Mutations in a nanobody modelled against an actinomycete phosphopantetheine-binding protein

The nanobody covered a largely helical surface on its target, a phosphopantetheine-binding protein from Actinomycetes. Exposed aliphatic side chains ran through this surface, with an arginine on one side, acidic residues on another and a small polar patch at one end. All structures and outcomes were computed, so every statement about binding is a prediction from a modelled interface and not a measurement.

Target sequence: MLKITEVRAAVVAEIEALLLEEDEDTAQVRGTARLHDIGLNSLMLARLIVQLEGVVGGDPFVAGLAEIADVRTVDDLVAAYERVAGALGVPVGSPS

Starting nanobody sequence: QVQLQESGGGTVQPGGSLKLSCSAAPEPGSSIAAMGWFRQAPGQEREFVAGIIFRYGFTYYADSVKGRFTISRDNAMNAVYLQMNSVKAEDTAVYYCAALVVYRRGGRTTGLDYWGQGTQVTVSS

The predicted pose of the binder on its target:
Amino acid sequence: MLKITEVRAAVVAEIEALLLEEDEDTAQVRGTARLHDIGLNSLMLARLIVQLEGVVGGDPFVAGLAEIADVRTVDDLVAAYERVAGALGVPVGSPS
Amino acid sequence: QVQLQESGGGTVQPGGSLKLSCSAAPEPGSSIAAMGWFRQAPGQEREFVAGIIFRYGFTYYADSVKGRFTISRDNAMNAVYLQMNSVKAEDTAVYYCAALVVYRRGGRTTGLDYWGQGTQVTVSS
């Protein structure tokens, strides 16, 4: 569904949408930013995961490709979903 | 349509303990993805306290309550508990239970937030 090269943009866009909905500053959502520092609580994280599962086509934590307890930054979240995009047969550089 | 039933609020002395409970009855064809607790003191914005993501058993706490509060769930029910220990005056607030409920219709997934009516916690000496 989503190409691996599109995953970062999708993750950042979904985070920004959640922060805007909560009237939080969308001060640049950077890869090194810690999720809790940019205002994501666990219910927002749960909503983000539900939304990203629909966009990417899988859940990396159920698939055992990443551990949710190890996800601390935006980069960590992006990497988890890049793994699920790759594992679902969406090879790097090959859309088919 | 999803109703959240809160209980356990009351008055407690500083340094004391209190346990809040919240249960949910989701509709057929829906499931609860996460539940949590928020609080609002007079003149303050509602703030997150603690939450749990059901699929992973992952818990998360506001910095102000870490080490003092514990969220847990009943494995057999859609219920969560907030164990409040070492309470402080600043913990005085109305505590709201919240749930993220997921609906799946025609291959589409939708999440909706539901809120309880709130239960008062008062920390007074």
């Amino acid at each position: 569904m989503l190409k691996i090269t599109e995953v970062r943009a999708a993750v950042v866009a979904e985070i920004e949408a959640l922060l805007l909905e909560e009237d939080e500053d969308t001060a640049q959502v950077r890869g090194t930013a810690r999720l809790h520092d940019i205002g994501l609580n666990s219910l927002m994280l749960a909503r983000l995961i539900v939304q990203l599962e629909g966009v990417v086509g899988g859940d990396p934590f159920v698939a055992g490709l990443a551990e949710i307890a190890d996800v601390r930054t935006v980069d960590d979240l992006v990497a988890a979903y890049e793994r699920v995009a790759g594992a679902l047969g969406v090879p790097v550089g090959s859309p088919s | 349509q999803v109703q959240l039933q809160e209980s356990g609020g009351g008055t407690v002395q500083p340094g004391g303990s209190l346990k809040l409970s919240c249960s949910a009855a989701p509709e057929p064809g829906s499931s609860i993805a996460a539940m949590g607790w928020f609080r609002q003191a007079p003149g303050q914005e509602r703030e997150f306290v603690a939450g749990i993501i059901f699929r992973y058993g992952f818990t998360y706490y506001a910095d102000s309550v870490k080490g003092r509060f514990t969220i847990s769930r009943d494995n057999a029910m859609n219920a969560v508990y907030l164990q409040m220990n070492s309470v402080k005056a600043e913990d005085t607030a109305v505590y709201y239970c919240a749930a993220l409920v997921v609906y799946r219709r025609g291959g589409r997934t939708t999440g909706l937030d539901y809120w309880g009516q709130g239960t008062q916690v008062t920390v007074s000496s």

Residues were numbered sequentially along each chain, not by an antibody scheme. In the starting model, CDR2 lay over the target's Leu45, Ala46, Ile49 and Ile68 and reached its Glu53 and Asp59. CDR3 met the target's Arg47, while CDR1 and framework residues covered its Asn41 and Leu43. Each mutant carried one nanobody mutation and was compared with the template, meaning the best design up to that point.

G36F, in CDR1, was predicted to bind far worse. Gly36 had only grazed the target's Leu43, and with phenylalanine there the complex could not be modelled with confidence. The position probably had no room for a ring.

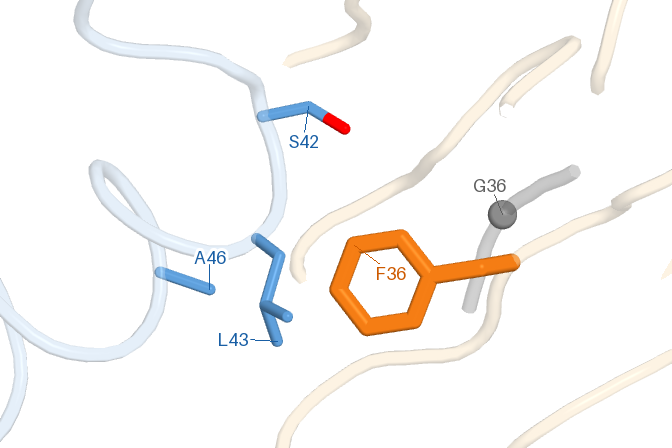
G36F near target Ser42, Leu43 and Ala46, with the old side chain in gray, the new one in orange and target residues in blue. Only one of the repeated predictions is pictured each time, with dashes for its possible hydrogen bonds; the text goes by what most predictions agree on, which may be fewer bonds.

F58L, in CDR2, was expected to reduce affinity. Phe58 had rested on the target's Ile68 and Ala69, whereas the mutant gave no reliable binding geometry. Leucine is also hydrophobic, but its shorter, branched shape may have covered this patch poorly.

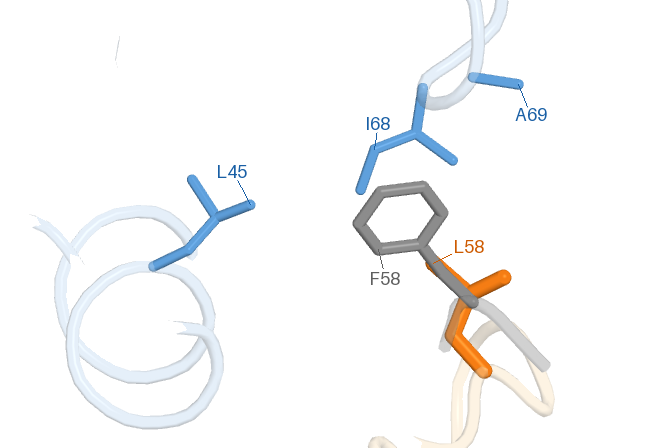
F58L with target Leu45, Ile68 and Ala69.

G51F, also in CDR2, made the modelled interaction much weaker. Gly51 had made slight contact with the target's Ser42, and the mutant could not be placed confidently. As at position 36, the ring probably obstructed a close approach. The starting design remained the template.

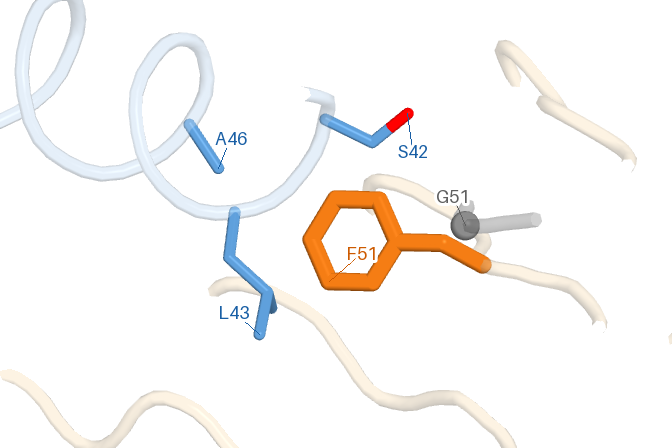
G51F beside target Ser42, Leu43 and Ala46.

Y60N was predicted to bind better. Tyr60 of CDR2 had pressed against the target's His36, Asn41 and Ser42, while asparagine only brushed these residues and Leu40. Elsewhere, the nanobody's Thr109 gained contact with the target's Val50. A smaller polar side chain may have suited this polar patch and let the nanobody settle differently. This mutant became the template.

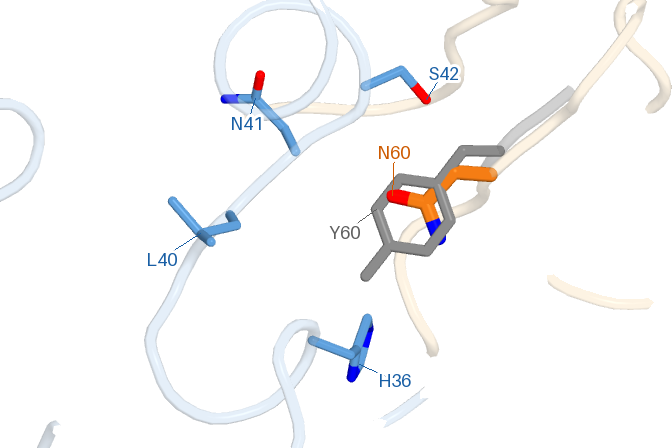
Y60N with target His36, Leu40, Asn41 and Ser42.

Y56N, in CDR2, was predicted to be very harmful. Tyr56 had lain against the target's Ile49, Asp59, Phe61 and Ile68 and formed a hydrogen bond to Asp59. The mutant yielded no dependable model of the complex. Asparagine can form hydrogen bonds, but probably lacked the reach and nonpolar area needed here.

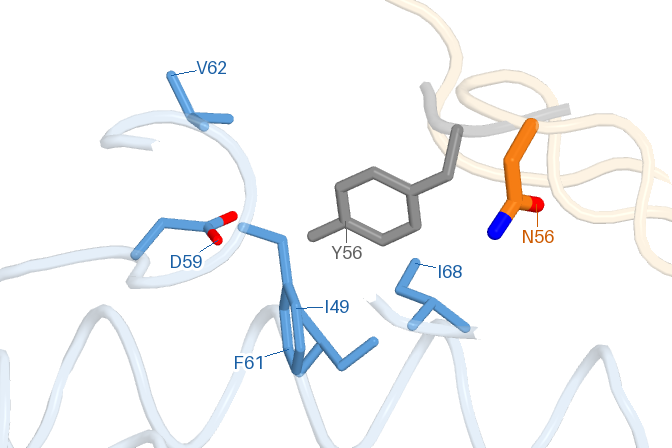
Y56N among target Ile49, Asp59, Phe61, Val62 and Ile68.

With F58R, the modelled interaction became weaker. In this template Phe58 touched the target's Leu45, Ile68 and Ala69. Arginine kept Leu45 and Ile68 and formed hydrogen bonds to the target backbone at Ile68 and Val71, but lost Ala69. The new bonds apparently did not repay the cost of placing a charge on a nonpolar patch.

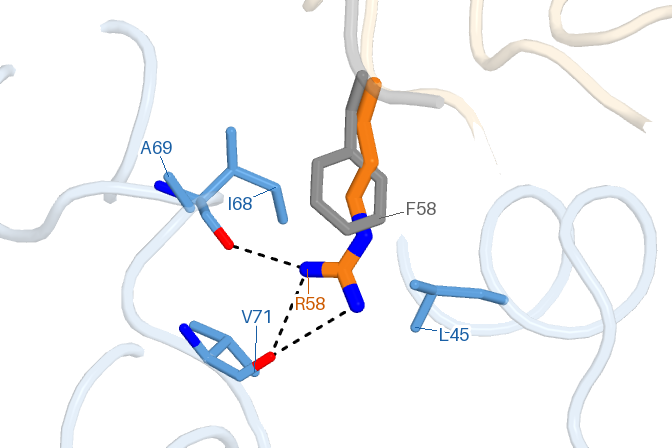
F58R with target Leu45, Ile68, Ala69 and Val71.

I53M, in CDR2, was expected to reduce affinity sharply. Methionine met the same target residues as isoleucine had, namely Ser42, Leu45 and Ala46, and the nanobody's Asn60 gained contact with Ser42. These contacts did not explain the loss, although the compact, branched isoleucine may have fitted the helix better than a longer, flexible chain.

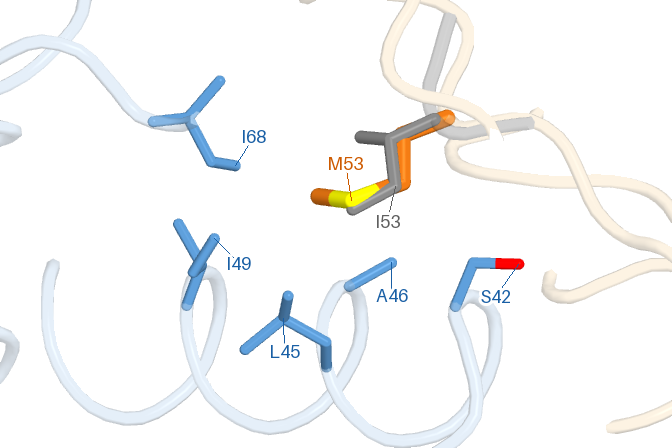
I53M against target Ser42, Leu45, Ala46, Ile49 and Ile68.

L112I, in CDR3, was predicted to be helpful. Both isomers made only marginal contact with the target's Arg47, so the gain had no evident source at the interface. Branching closer to the backbone may have steadied the loop. The mutation joined Y60N in the template.

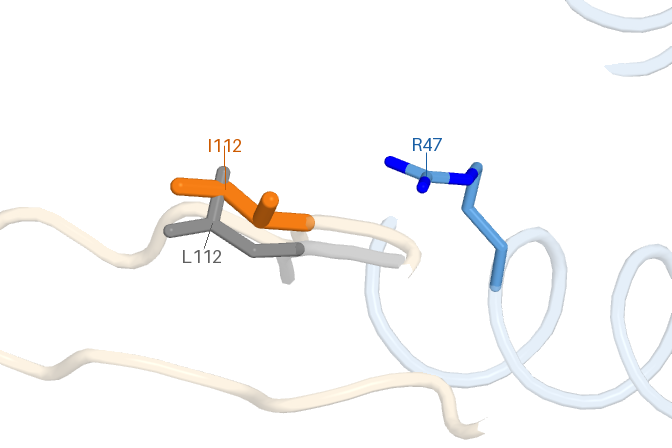
L112I near target Arg47.

The I53F mutant was predicted to bind much worse. Ile53 had sat on the target's Leu45 and Ala46, and no trustworthy arrangement of the complex emerged with phenylalanine. Together with I53M, this suggested that shape mattered here beyond hydrophobicity.

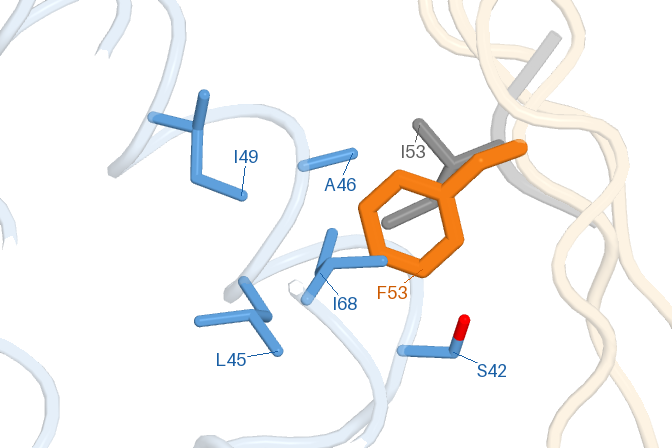
I53F with target Ser42, Leu45, Ala46, Ile49 and Ile68.

I112M weakened the modelled interaction. Methionine, like isoleucine, scarcely reached the target's Arg47, so contacts again gave no explanation. Of the residues tried here, only the favored isoleucine was β-branched, which was consistent with an effect on loop conformation.

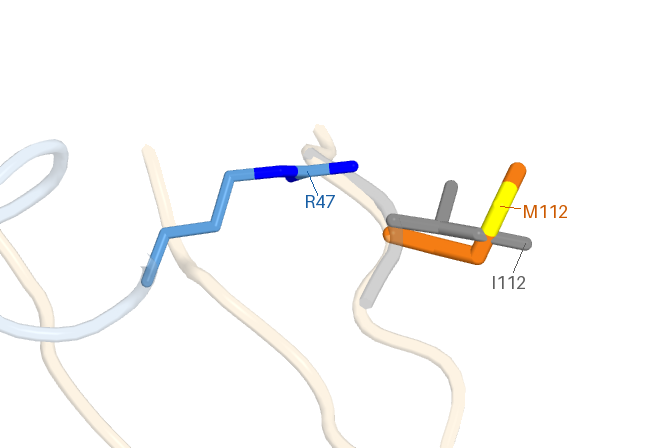
I112M near target Arg47.

L100A, in CDR3, was predicted to be harmless, leaving binding about the same. Leu100 had contacted the target's Ala46 and Arg47, whereas alanine contacted Leu43 and Arg47. The extra bulk of leucine therefore seemed to contribute little. With no clear gain, the template kept Leu100.

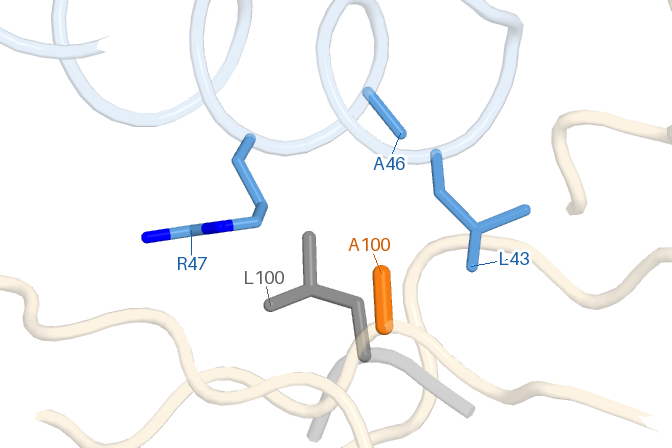
L100A with target Leu43, Ala46 and Arg47.

G111M, in CDR3, was expected to enhance affinity. Gly111 had offered only a backbone hydrogen bond to the target's Arg47. Methionine preserved that bond and laid its side chain along the target's Arg47, Val50 and Gln51. Unlike Gly36 and Gly51 of the nanobody, this glycine apparently bordered open surface that a flexible, nonpolar chain could cover. The mutation was carried forward with Y60N and L112I.

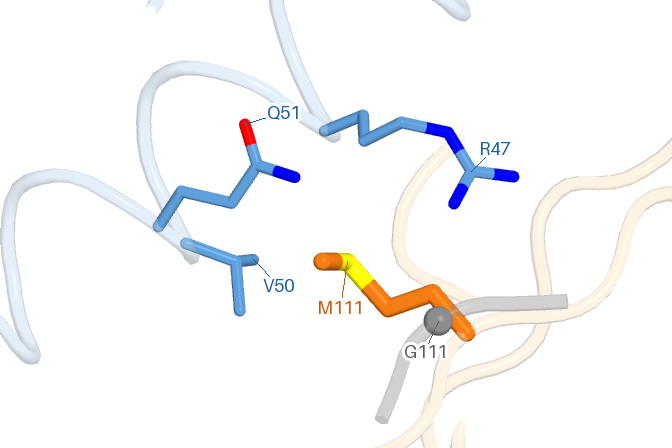
G111M along target Arg47, Val50 and Gln51.

F58M left predicted binding essentially unchanged. Contact shifted from the target's Ile68 and Ala69 to its Leu45 and Ile68. The nanobody also gained hydrogen bonds to the target's Ser42, from Asn60 and the Gly51 backbone, and its Asp63 met the target's His36. An aromatic ring was thus apparently dispensable, perhaps because methionine offered more reach than leucine without the charge of arginine. Phe58 stayed in the template.

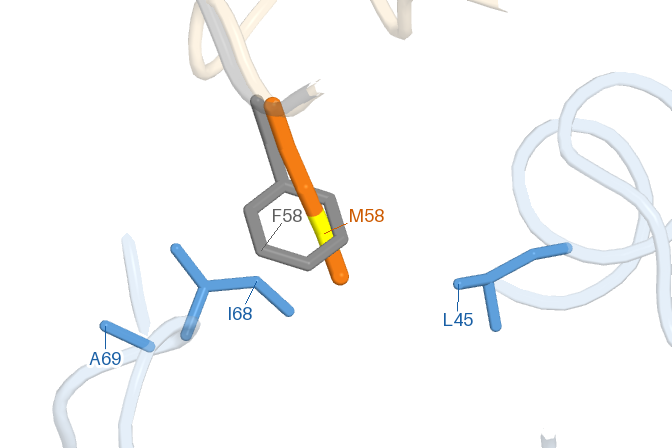
F58M with target Leu45, Ile68 and Ala69.

Y56I was predicted to bind far worse. Isoleucine still touched the target's Phe61 and Ile68, but lost Ile49 and all contact with Asp59, including the hydrogen bond. Nearby, the nanobody gained contacts with the target's Ser42 and Leu45, while its Phe38 left Asn41 and its Phe58 left Ala69. Since neither asparagine nor isoleucine could replace tyrosine, the site probably needed both a broad ring and a polar tip.

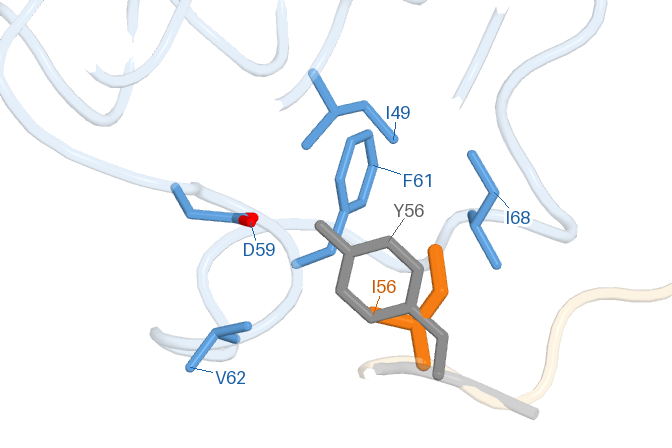
Y56I among target Ile49, Asp59, Phe61, Val62 and Ile68.

For I53Y, the modelled interaction was much weaker. Tyrosine retained the target's Leu45 and Ala46 and extended to Ile49, but the nanobody's Tyr56 lost its own contact with Ile49. The framework residues Phe38 and Phe48 also lost the target's Asn41 and Ser42, respectively, despite new contacts from the nanobody's Gly51, Phe58 and Asn60. The ring may have crowded Tyr56, in keeping with the poor predictions for every longer side chain tried at position 53.

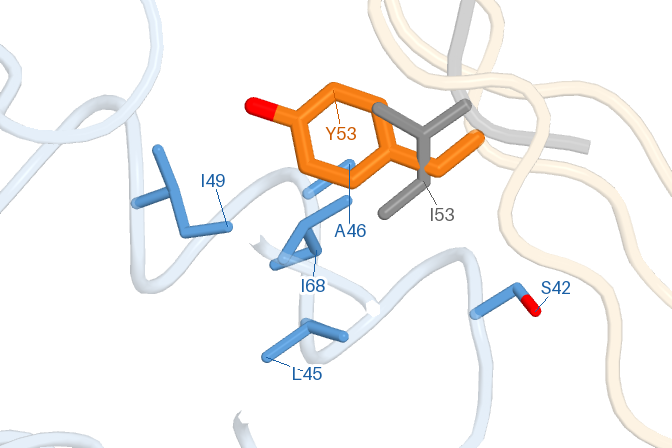
I53Y with target Ser42, Leu45, Ala46, Ile49 and Ile68.

R55T, in CDR2, was predicted to be harmful. Arg55 had formed salt bridges with the target's Glu53 and Asp59 and leaned on Val62. Threonine kept only a faint contact with Val62, and the neighboring Tyr56 no longer packed against Asp59. A short, neutral side chain presumably could not serve this acidic region, and the template retained arginine.

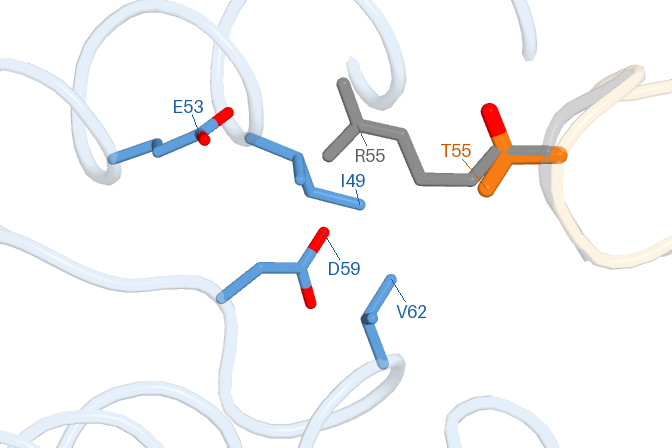
R55T with target Ile49, Glu53, Asp59 and Val62.

The best design overall combined Y60N, G111M and L112I. It was predicted to bind far better than the starting nanobody, and its interface was modelled with confidence. That model also showed the nanobody's Arg104 in a salt bridge with the target's Glu53, and its Asp63 hydrogen-bonded to the target's His36.

Final nanobody sequence: QVQLQESGGGTVQPGGSLKLSCSAAPEPGSSIAAMGWFRQAPGQEREFVAGIIFRYGFTNYADSVKGRFTISRDNAMNAVYLQMNSVKAEDTAVYYCAALVVYRRGGRTTMIDYWGQGTQVTVSS

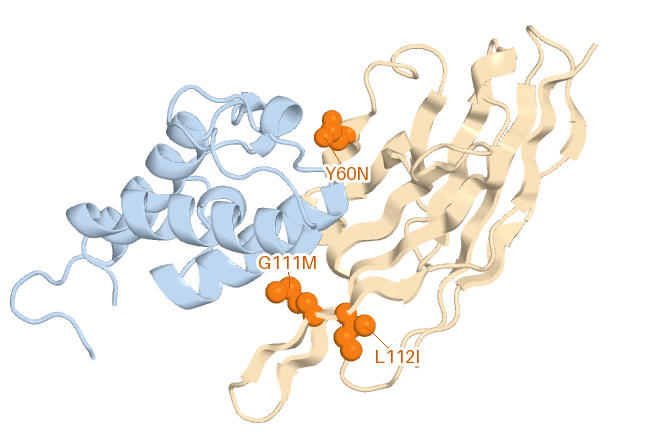
The whole final complex, with the target in pale blue, the nanobody in pale orange and side chains that differ from the start as orange spheres.

Overall, the predictions favored a binder anchored by CDR2. They called for compact isoleucine at position 53 over the target's Leu45 and Ala46, tyrosine at 56 spanning its Ile49, Phe61, Ile68 and Asp59, and a long, positive side chain at 55 facing its Glu53 and Asp59. Position 58 accepted phenylalanine or methionine against the target's Ile68, and the small, polar asparagine was preferred to tyrosine at 60. In CDR3, the predictions favored methionine at 111 along the target's Arg47, Val50 and Gln51, and isoleucine at 112, while position 100 tolerated alanine. The salt bridge from the nanobody's Asp113 to the target's Arg47 appeared in both the starting and final models but was not tested. The changes predicted to be worth avoiding were rings in place of the nanobody's Gly36 or Gly51, longer side chains at 53, leucine or arginine at 58, methionine at 112, and shorter replacements for Arg55 or Tyr56.